The target was a DUF1273 domain-containing protein from Eubacteriales.

Target sequence: MPADMPEGSPAFCDMQQRLRRAVRRKADSGCRHFLSGMSRGFDLWAAEAVLELAREGCPIDLWAAIAFPGMQKYWEPEWSRRYDAVLDQAARVFALYDRYQPDCYTTRDRFLVEQSSACICFFDGTPGGTAYTVGLARRRGLEIVNLADPQLSLFENETIMRGNVP

Starting minibinder sequence: SKKKVIPLTIAIKVPGNPTEEEAIEGFWKGLEEALEIVEEIQKEVEEDAWVKVAIFLVDPETGEVLAEATFYFRVRKQ

Computed backbone of the complex, before any changes:
């Protein structure tokens, strides 16, 4: 979990506001489809932000890129319910596999990063899946909007959203 | 009942010794073609299902399958 940032805390609310602004700025630059890997934490927070902005009239939609159907099956009930609600509202859902495979999450993230021009993330340097994805995005030349970094810049194309989970 | 799976196969012609970038572009082109077909399936589907899309990158000179990727797209009865 990022640095004691529970939902509802001042730090979480600040991140949430910055996330909404980043999504809106990308939408204003012409971005219409926002990709989330649907993992607990930032991926779902970002997906919810996209859905909220869409309901408020922003001309954007959510595309969910899941590793396989049912990946939320053994999560805490609250996160599983959020996943289900977000997935139901996604304009598109695609999966890489029909069931769990070794490295299925890494494969999903690699493909999506390789097809995108931008990444909105919350990355504090912690090793793990977000570190892998952000590193891959940097090697591919994607513009990185890291919401954990106050010196952000925004960019112009389709955006994936990826972050460390609590 | 269990969710149905609707098979869809797409072949994309690529150079016979493709770079990584050319292979990725080929898979993207296959995904774009798949999405168009999935949208048509979405209009007609009578029950919830997954469209299983197999994208093959093919050398047009030899007919050899150089690479394959599989994706699943959700379709829902409206």

All structures and effects on binding described here were computational predictions, not measurements.

## Variant 1: W28Q

The substitution W28Q, in helix 1 of the binder, was predicted to strengthen binding greatly relative to the starting design. The tryptophan had rested against target Q115, whereas the glutamine hydrogen-bonded to the backbone of target E114. Binder I24 and L35 also gained contacts with target R140 and F94, respectively, suggesting that a slimmer, polar side chain let the helix settle more closely. This variant became the incumbent, the design on which later substitutions were made and judged until one ranked higher.

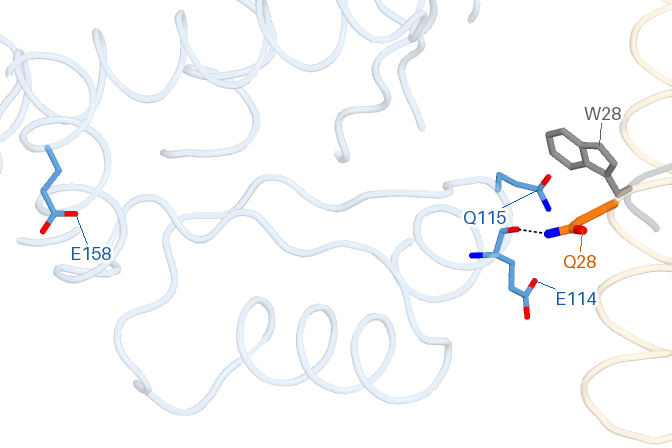
W28Q near target E114 and Q115, with the old side chain in gray, the new one in orange and target residues in blue. Throughout, dashed lines are the polar contacts of just the one model drawn; the description keeps to bonds found in a majority of the models.

## Variant 2: E20K

Reversing a charge in helix 1 with E20K had a negative predicted effect. In the incumbent, the glutamate formed a salt bridge with target R139. The lysine found no lasting partner, and binder I24 lost contact with target E114. A positive side chain was probably a poor match for the nearby arginine.

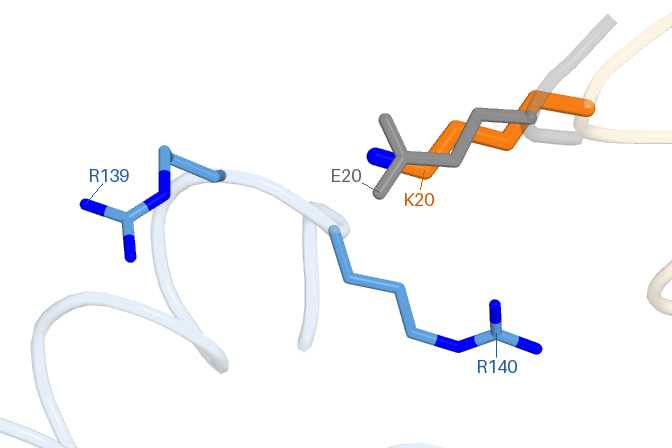
E20K beside target R139 and R140.

## Variant 3: F71V

With F71V in strand 3, the binder ranked far higher. The phenylalanine had leaned on target L96, while the valine lay against target F94 and F111. Valine is compact and favors strand conformations, and it may have fitted this aromatic patch better than another large ring did. W28Q/F71V became the incumbent.

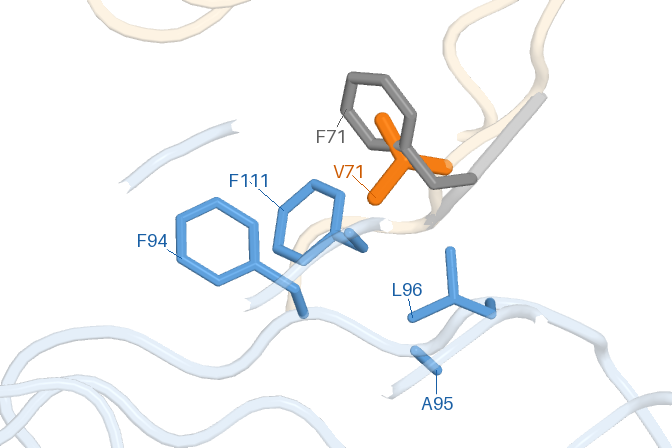
F71V among target F94, A95, L96 and F111.

## Variant 4: A11I

A11I, in strand 1 of the binder, was predicted to be neutral. Neither side chain made sustained contact with the target, so the added hydrophobic bulk apparently contributed nothing to the interface. The alanine was retained.

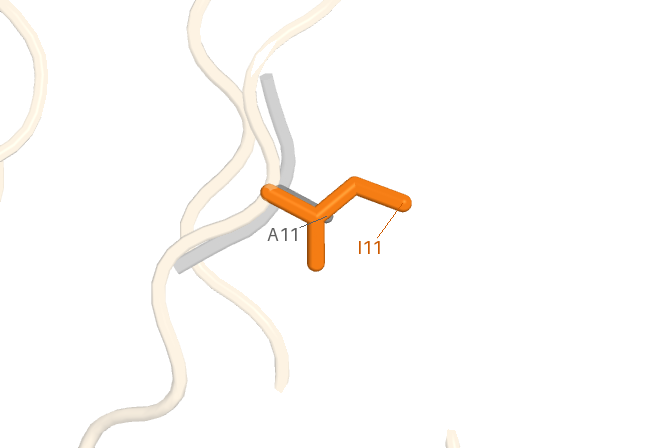
A11I, with no target residue near enough to be shown.

## Variant 5: Q28E

Predicted binding was weaker with Q28E in helix 1. The glutamate formed a salt bridge with target R140 but gave up the hydrogen bond to the backbone of target E114. Unlike an amide, a charged carboxylate cannot donate a hydrogen bond to a backbone carbonyl, and the new charge pair seemingly did not cover that loss.

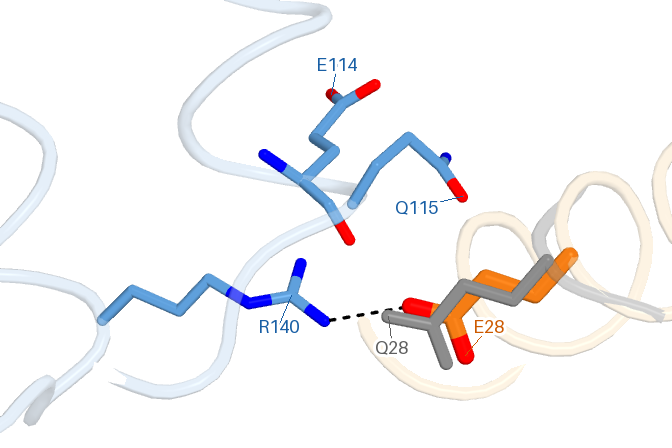
Q28E with target E114, Q115 and R140.

## Variant 6: F73Y

Adding a hydroxyl in strand 3 through F73Y left the ranking essentially unchanged. The tyrosine preserved the contact with target F94 and also reached target R92, while binder L31 came to touch F94. These additions brought no evident advantage, and the incumbent stood.

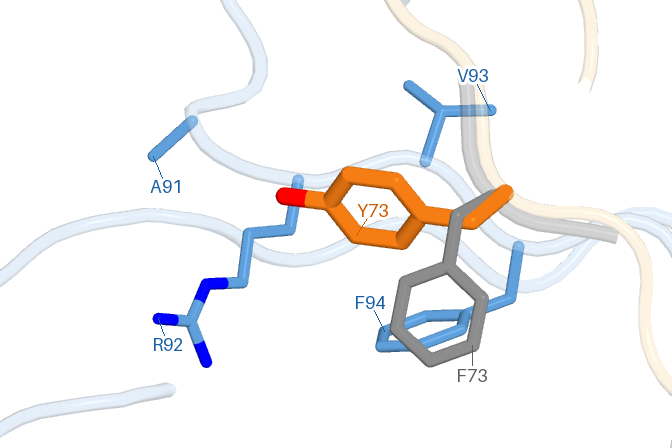
F73Y alongside target R92, V93 and F94.

## Variant 7: L31E

The helix 1 substitution L31E was predicted to be strongly deleterious. The leucine had nestled against target F111 and Q115. With glutamate, the binder could not be placed reliably on the target, so no new contacts could be interpreted. The likely cause was the cost of burying a charge beside an aromatic ring.

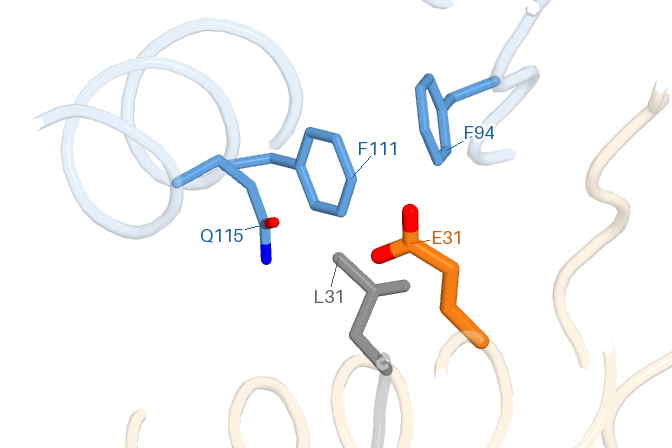
L31E near target F94, F111 and Q115.

## Variant 8: Q28F

Q28F, which put an aromatic ring back at this helix position, ranked far lower than the incumbent. The phenylalanine only grazed target Q115 and could not hydrogen-bond to target E114. Target R140 lost its salt bridge with binder E21 and its contact with binder I24, pairing with binder E20 instead. Together with the original tryptophan, this result suggested that large rings suited this polar site poorly.

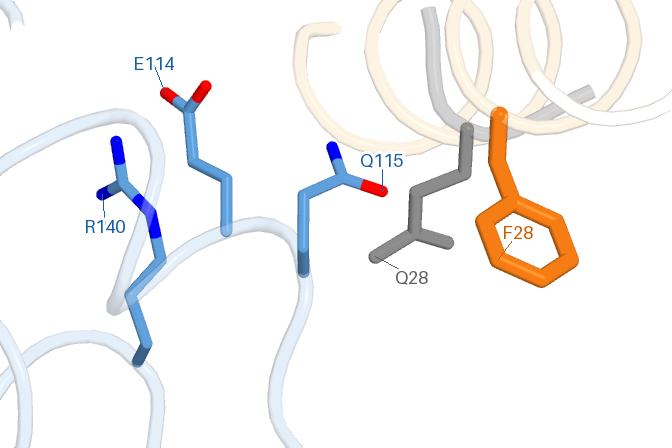
Q28F next to target E114, Q115 and R140.

## Variant 9: Y72I

In strand 3, Y72I was predicted to weaken binding sharply. Yet the isoleucine kept the backbone hydrogen bond to target A95 and, like the tyrosine, touched target A95, Y97 and D98. Elsewhere, binder W50 lost contact with A95, and binder K52 gained a salt bridge with D98. These shifts did not clearly explain so large a drop, although the broad ring may have covered the target loop more fully and helped to position W50.

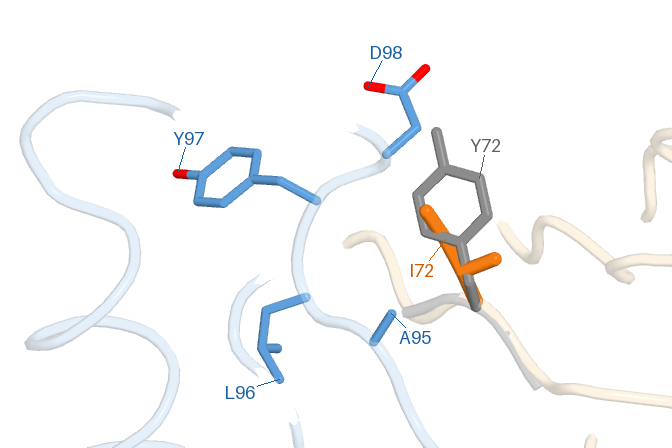
Y72I with target A95, L96, Y97 and D98.

## Variant 10: K2I

The predicted effect of K2I, in the binder's N-terminal loop, was negligible. The lysine had formed a salt bridge with target D98 but also sat near the like charge of target R99. The isoleucine instead lay against target P69 and D98. The lost attraction was plausibly offset by new packing and relief of repulsion, and the substitution was not kept.

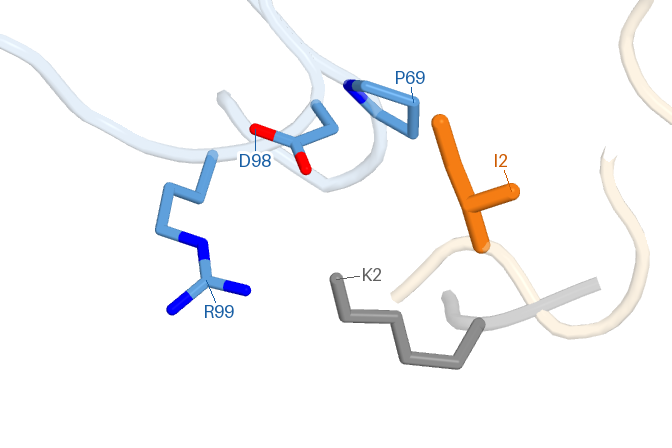
K2I near target P69, D98 and R99.

## Variant 11: G26L

G26L, in helix 1, ranked lower than the incumbent. Neither residue engaged the target consistently, so interface contacts did not account for the result. A leucine in place of glycine may have crowded the binder's own fold.

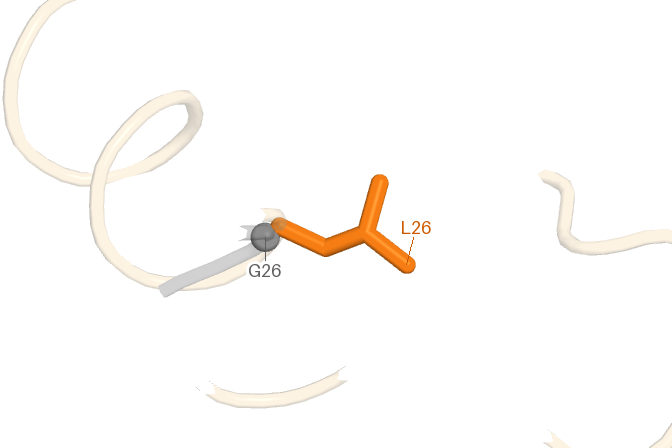
G26L, with no target residue within drawing range.

## Variant 12: W50Y

Exchanging aromatic residues in strand 2 with W50Y gave weaker predicted binding. The tryptophan had spanned target P69, V93 and A95, but the tyrosine reached only P69. The larger indole ring appeared necessary to bridge this nonpolar surface.

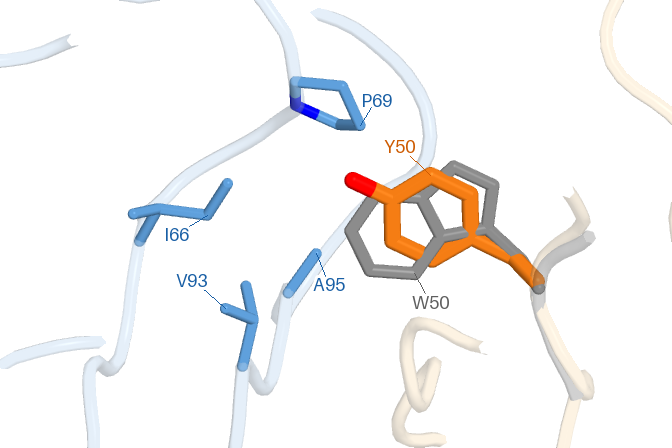
W50Y with target I66, P69, V93 and A95.

## Variant 13: F73V

The strand 3 substitution F73V was predicted to be beneficial. The valine maintained contact with target F94, which binder L31 now touched as well. Because the neutral F73Y had produced that same L31 contact, it was unlikely to be the whole explanation. Valine's smaller size or its preference for strands may have mattered more. W28Q/F71V/F73V became the incumbent.

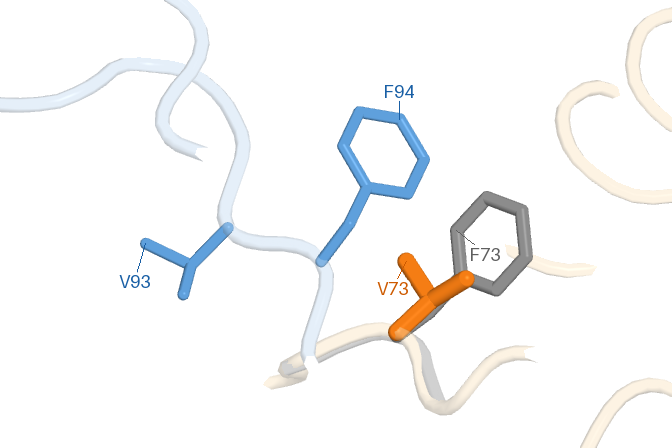
F73V beside target V93 and F94.

## Variant 14: V73I

Slightly enlarging the same side chain with V73I made no appreciable difference to predicted binding. Both residues sat against target F94, consistent with a site that favored β-branched aliphatic side chains and had room for an extra carbon. The valine stayed.

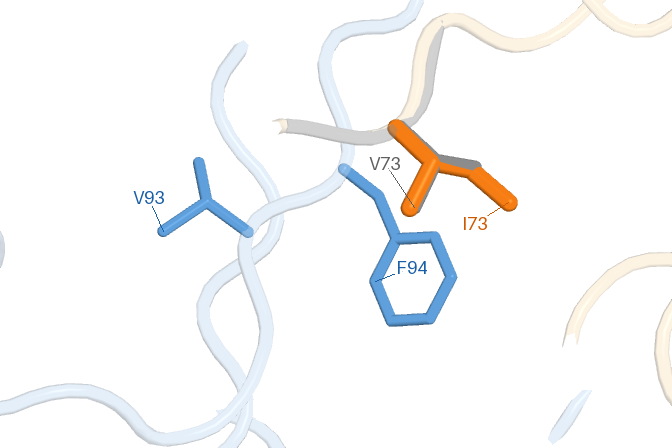
V73I with target V93 and F94.

## Variant 15: Q28R

The binder carrying Q28R in helix 1 ranked about level with the incumbent. Arginine reproduced the glutamine's hydrogen bond to the backbone of target E114, which tryptophan, glutamate and phenylalanine had all failed to make. The position therefore seemed to call for a flexible hydrogen-bond donor, whether neutral or positive. Glutamine was retained.

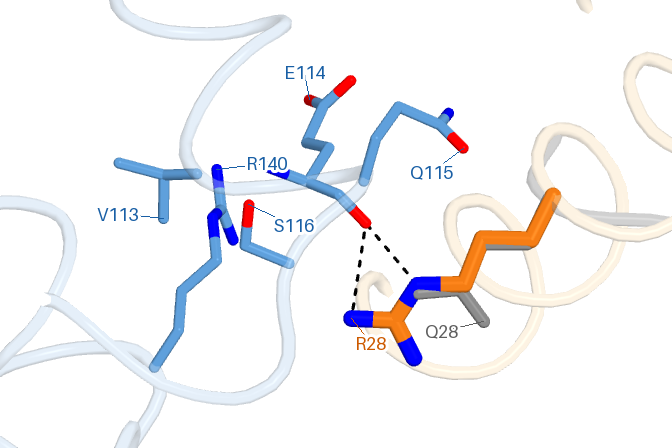
Q28R among target E114, Q115, S116 and R140.

## Variant 16: R74M

R74M, in strand 3, had a neutral predicted effect. The methionine kept both the backbone pairing and the packing with target V93, but lost the arginine's hydrogen bonds to the backbone of target L87 and A90. Binder R76 took these over, abandoning its hydrogen bond and salt bridge with target D88. This rearrangement may have cushioned the loss, and the incumbent was unchanged.

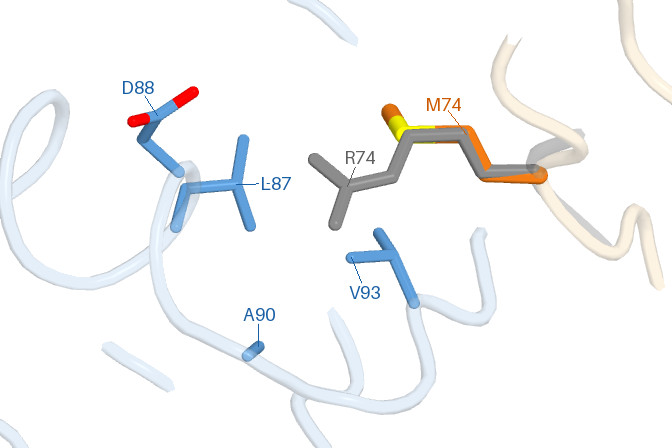
R74M near target L87, D88, A90 and V93.

## Variant 17: E39G

Predicted binding was about the same after E39G removed a side chain from helix 1. The salt bridge with target R92 disappeared, as did the one between binder E21 and target R140, and the glycine made no persistent contact. These charge pairs apparently added little, as is common when water competes for the charges. The substitution was not carried forward.

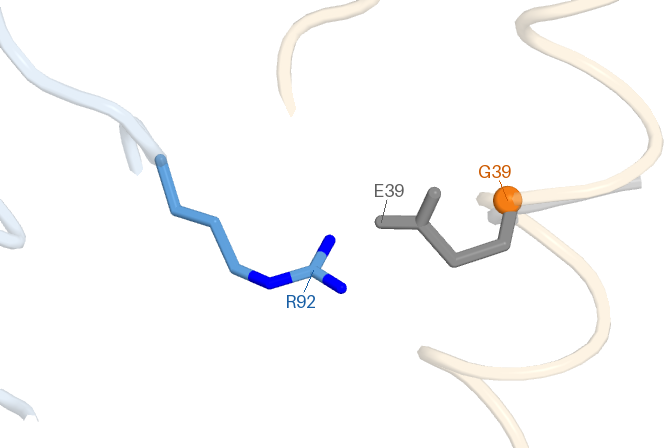
E39G beside target R92.

## The final design and the target's preferences

The best design overall was W28Q/F71V/F73V, which ranked far higher than the starting design and had a confidently predicted interface.

Final sequence: SKKKVIPLTIAIKVPGNPTEEEAIEGFQKGLEEALEIVEEIQKEVEEDAWVKVAIFLVDPETGEVLAEATVYVRVRKQ

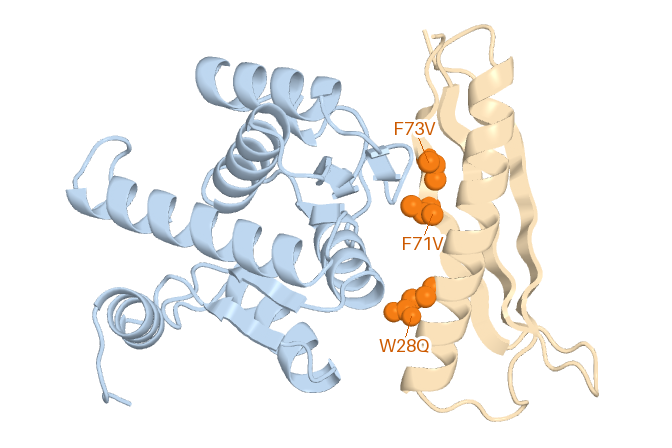
The final complex, with the target in pale blue, the binder in pale orange and the side chains changed by W28Q/F71V/F73V as orange spheres.

The predictions favored a binder that paired a strand with the target's own, through backbone hydrogen bonds from binder Y72 and R74 to target A95 and V93. On one face of that strand, compact β-branched side chains were preferred against the patch formed by target F94 and F111: valine at 71, and valine or isoleucine at 73. Binder L31 and L35 completed this hydrophobic cluster from the helix, although L35 was never varied. On the other face, large aromatics were favored, with binder Y72 along target A95, Y97 and D98, and binder W50 across target P69, V93 and A95.

Toward the polar edge, the predictions favored glutamine or arginine at binder position 28, bonded to the backbone of target E114, and glutamate over lysine at position 20, near target R139. Binder positions 2, 11, 39 and 74 tolerated the substitutions tried. The choices to avoid most were an acidic residue at 31, aromatic rings at 28 or 71, and isoleucine in place of the ring at 72. Smaller but clear predicted penalties came with lysine at 20, leucine at 26, glutamate at 28, a smaller ring at 50 and an aromatic side chain at 73.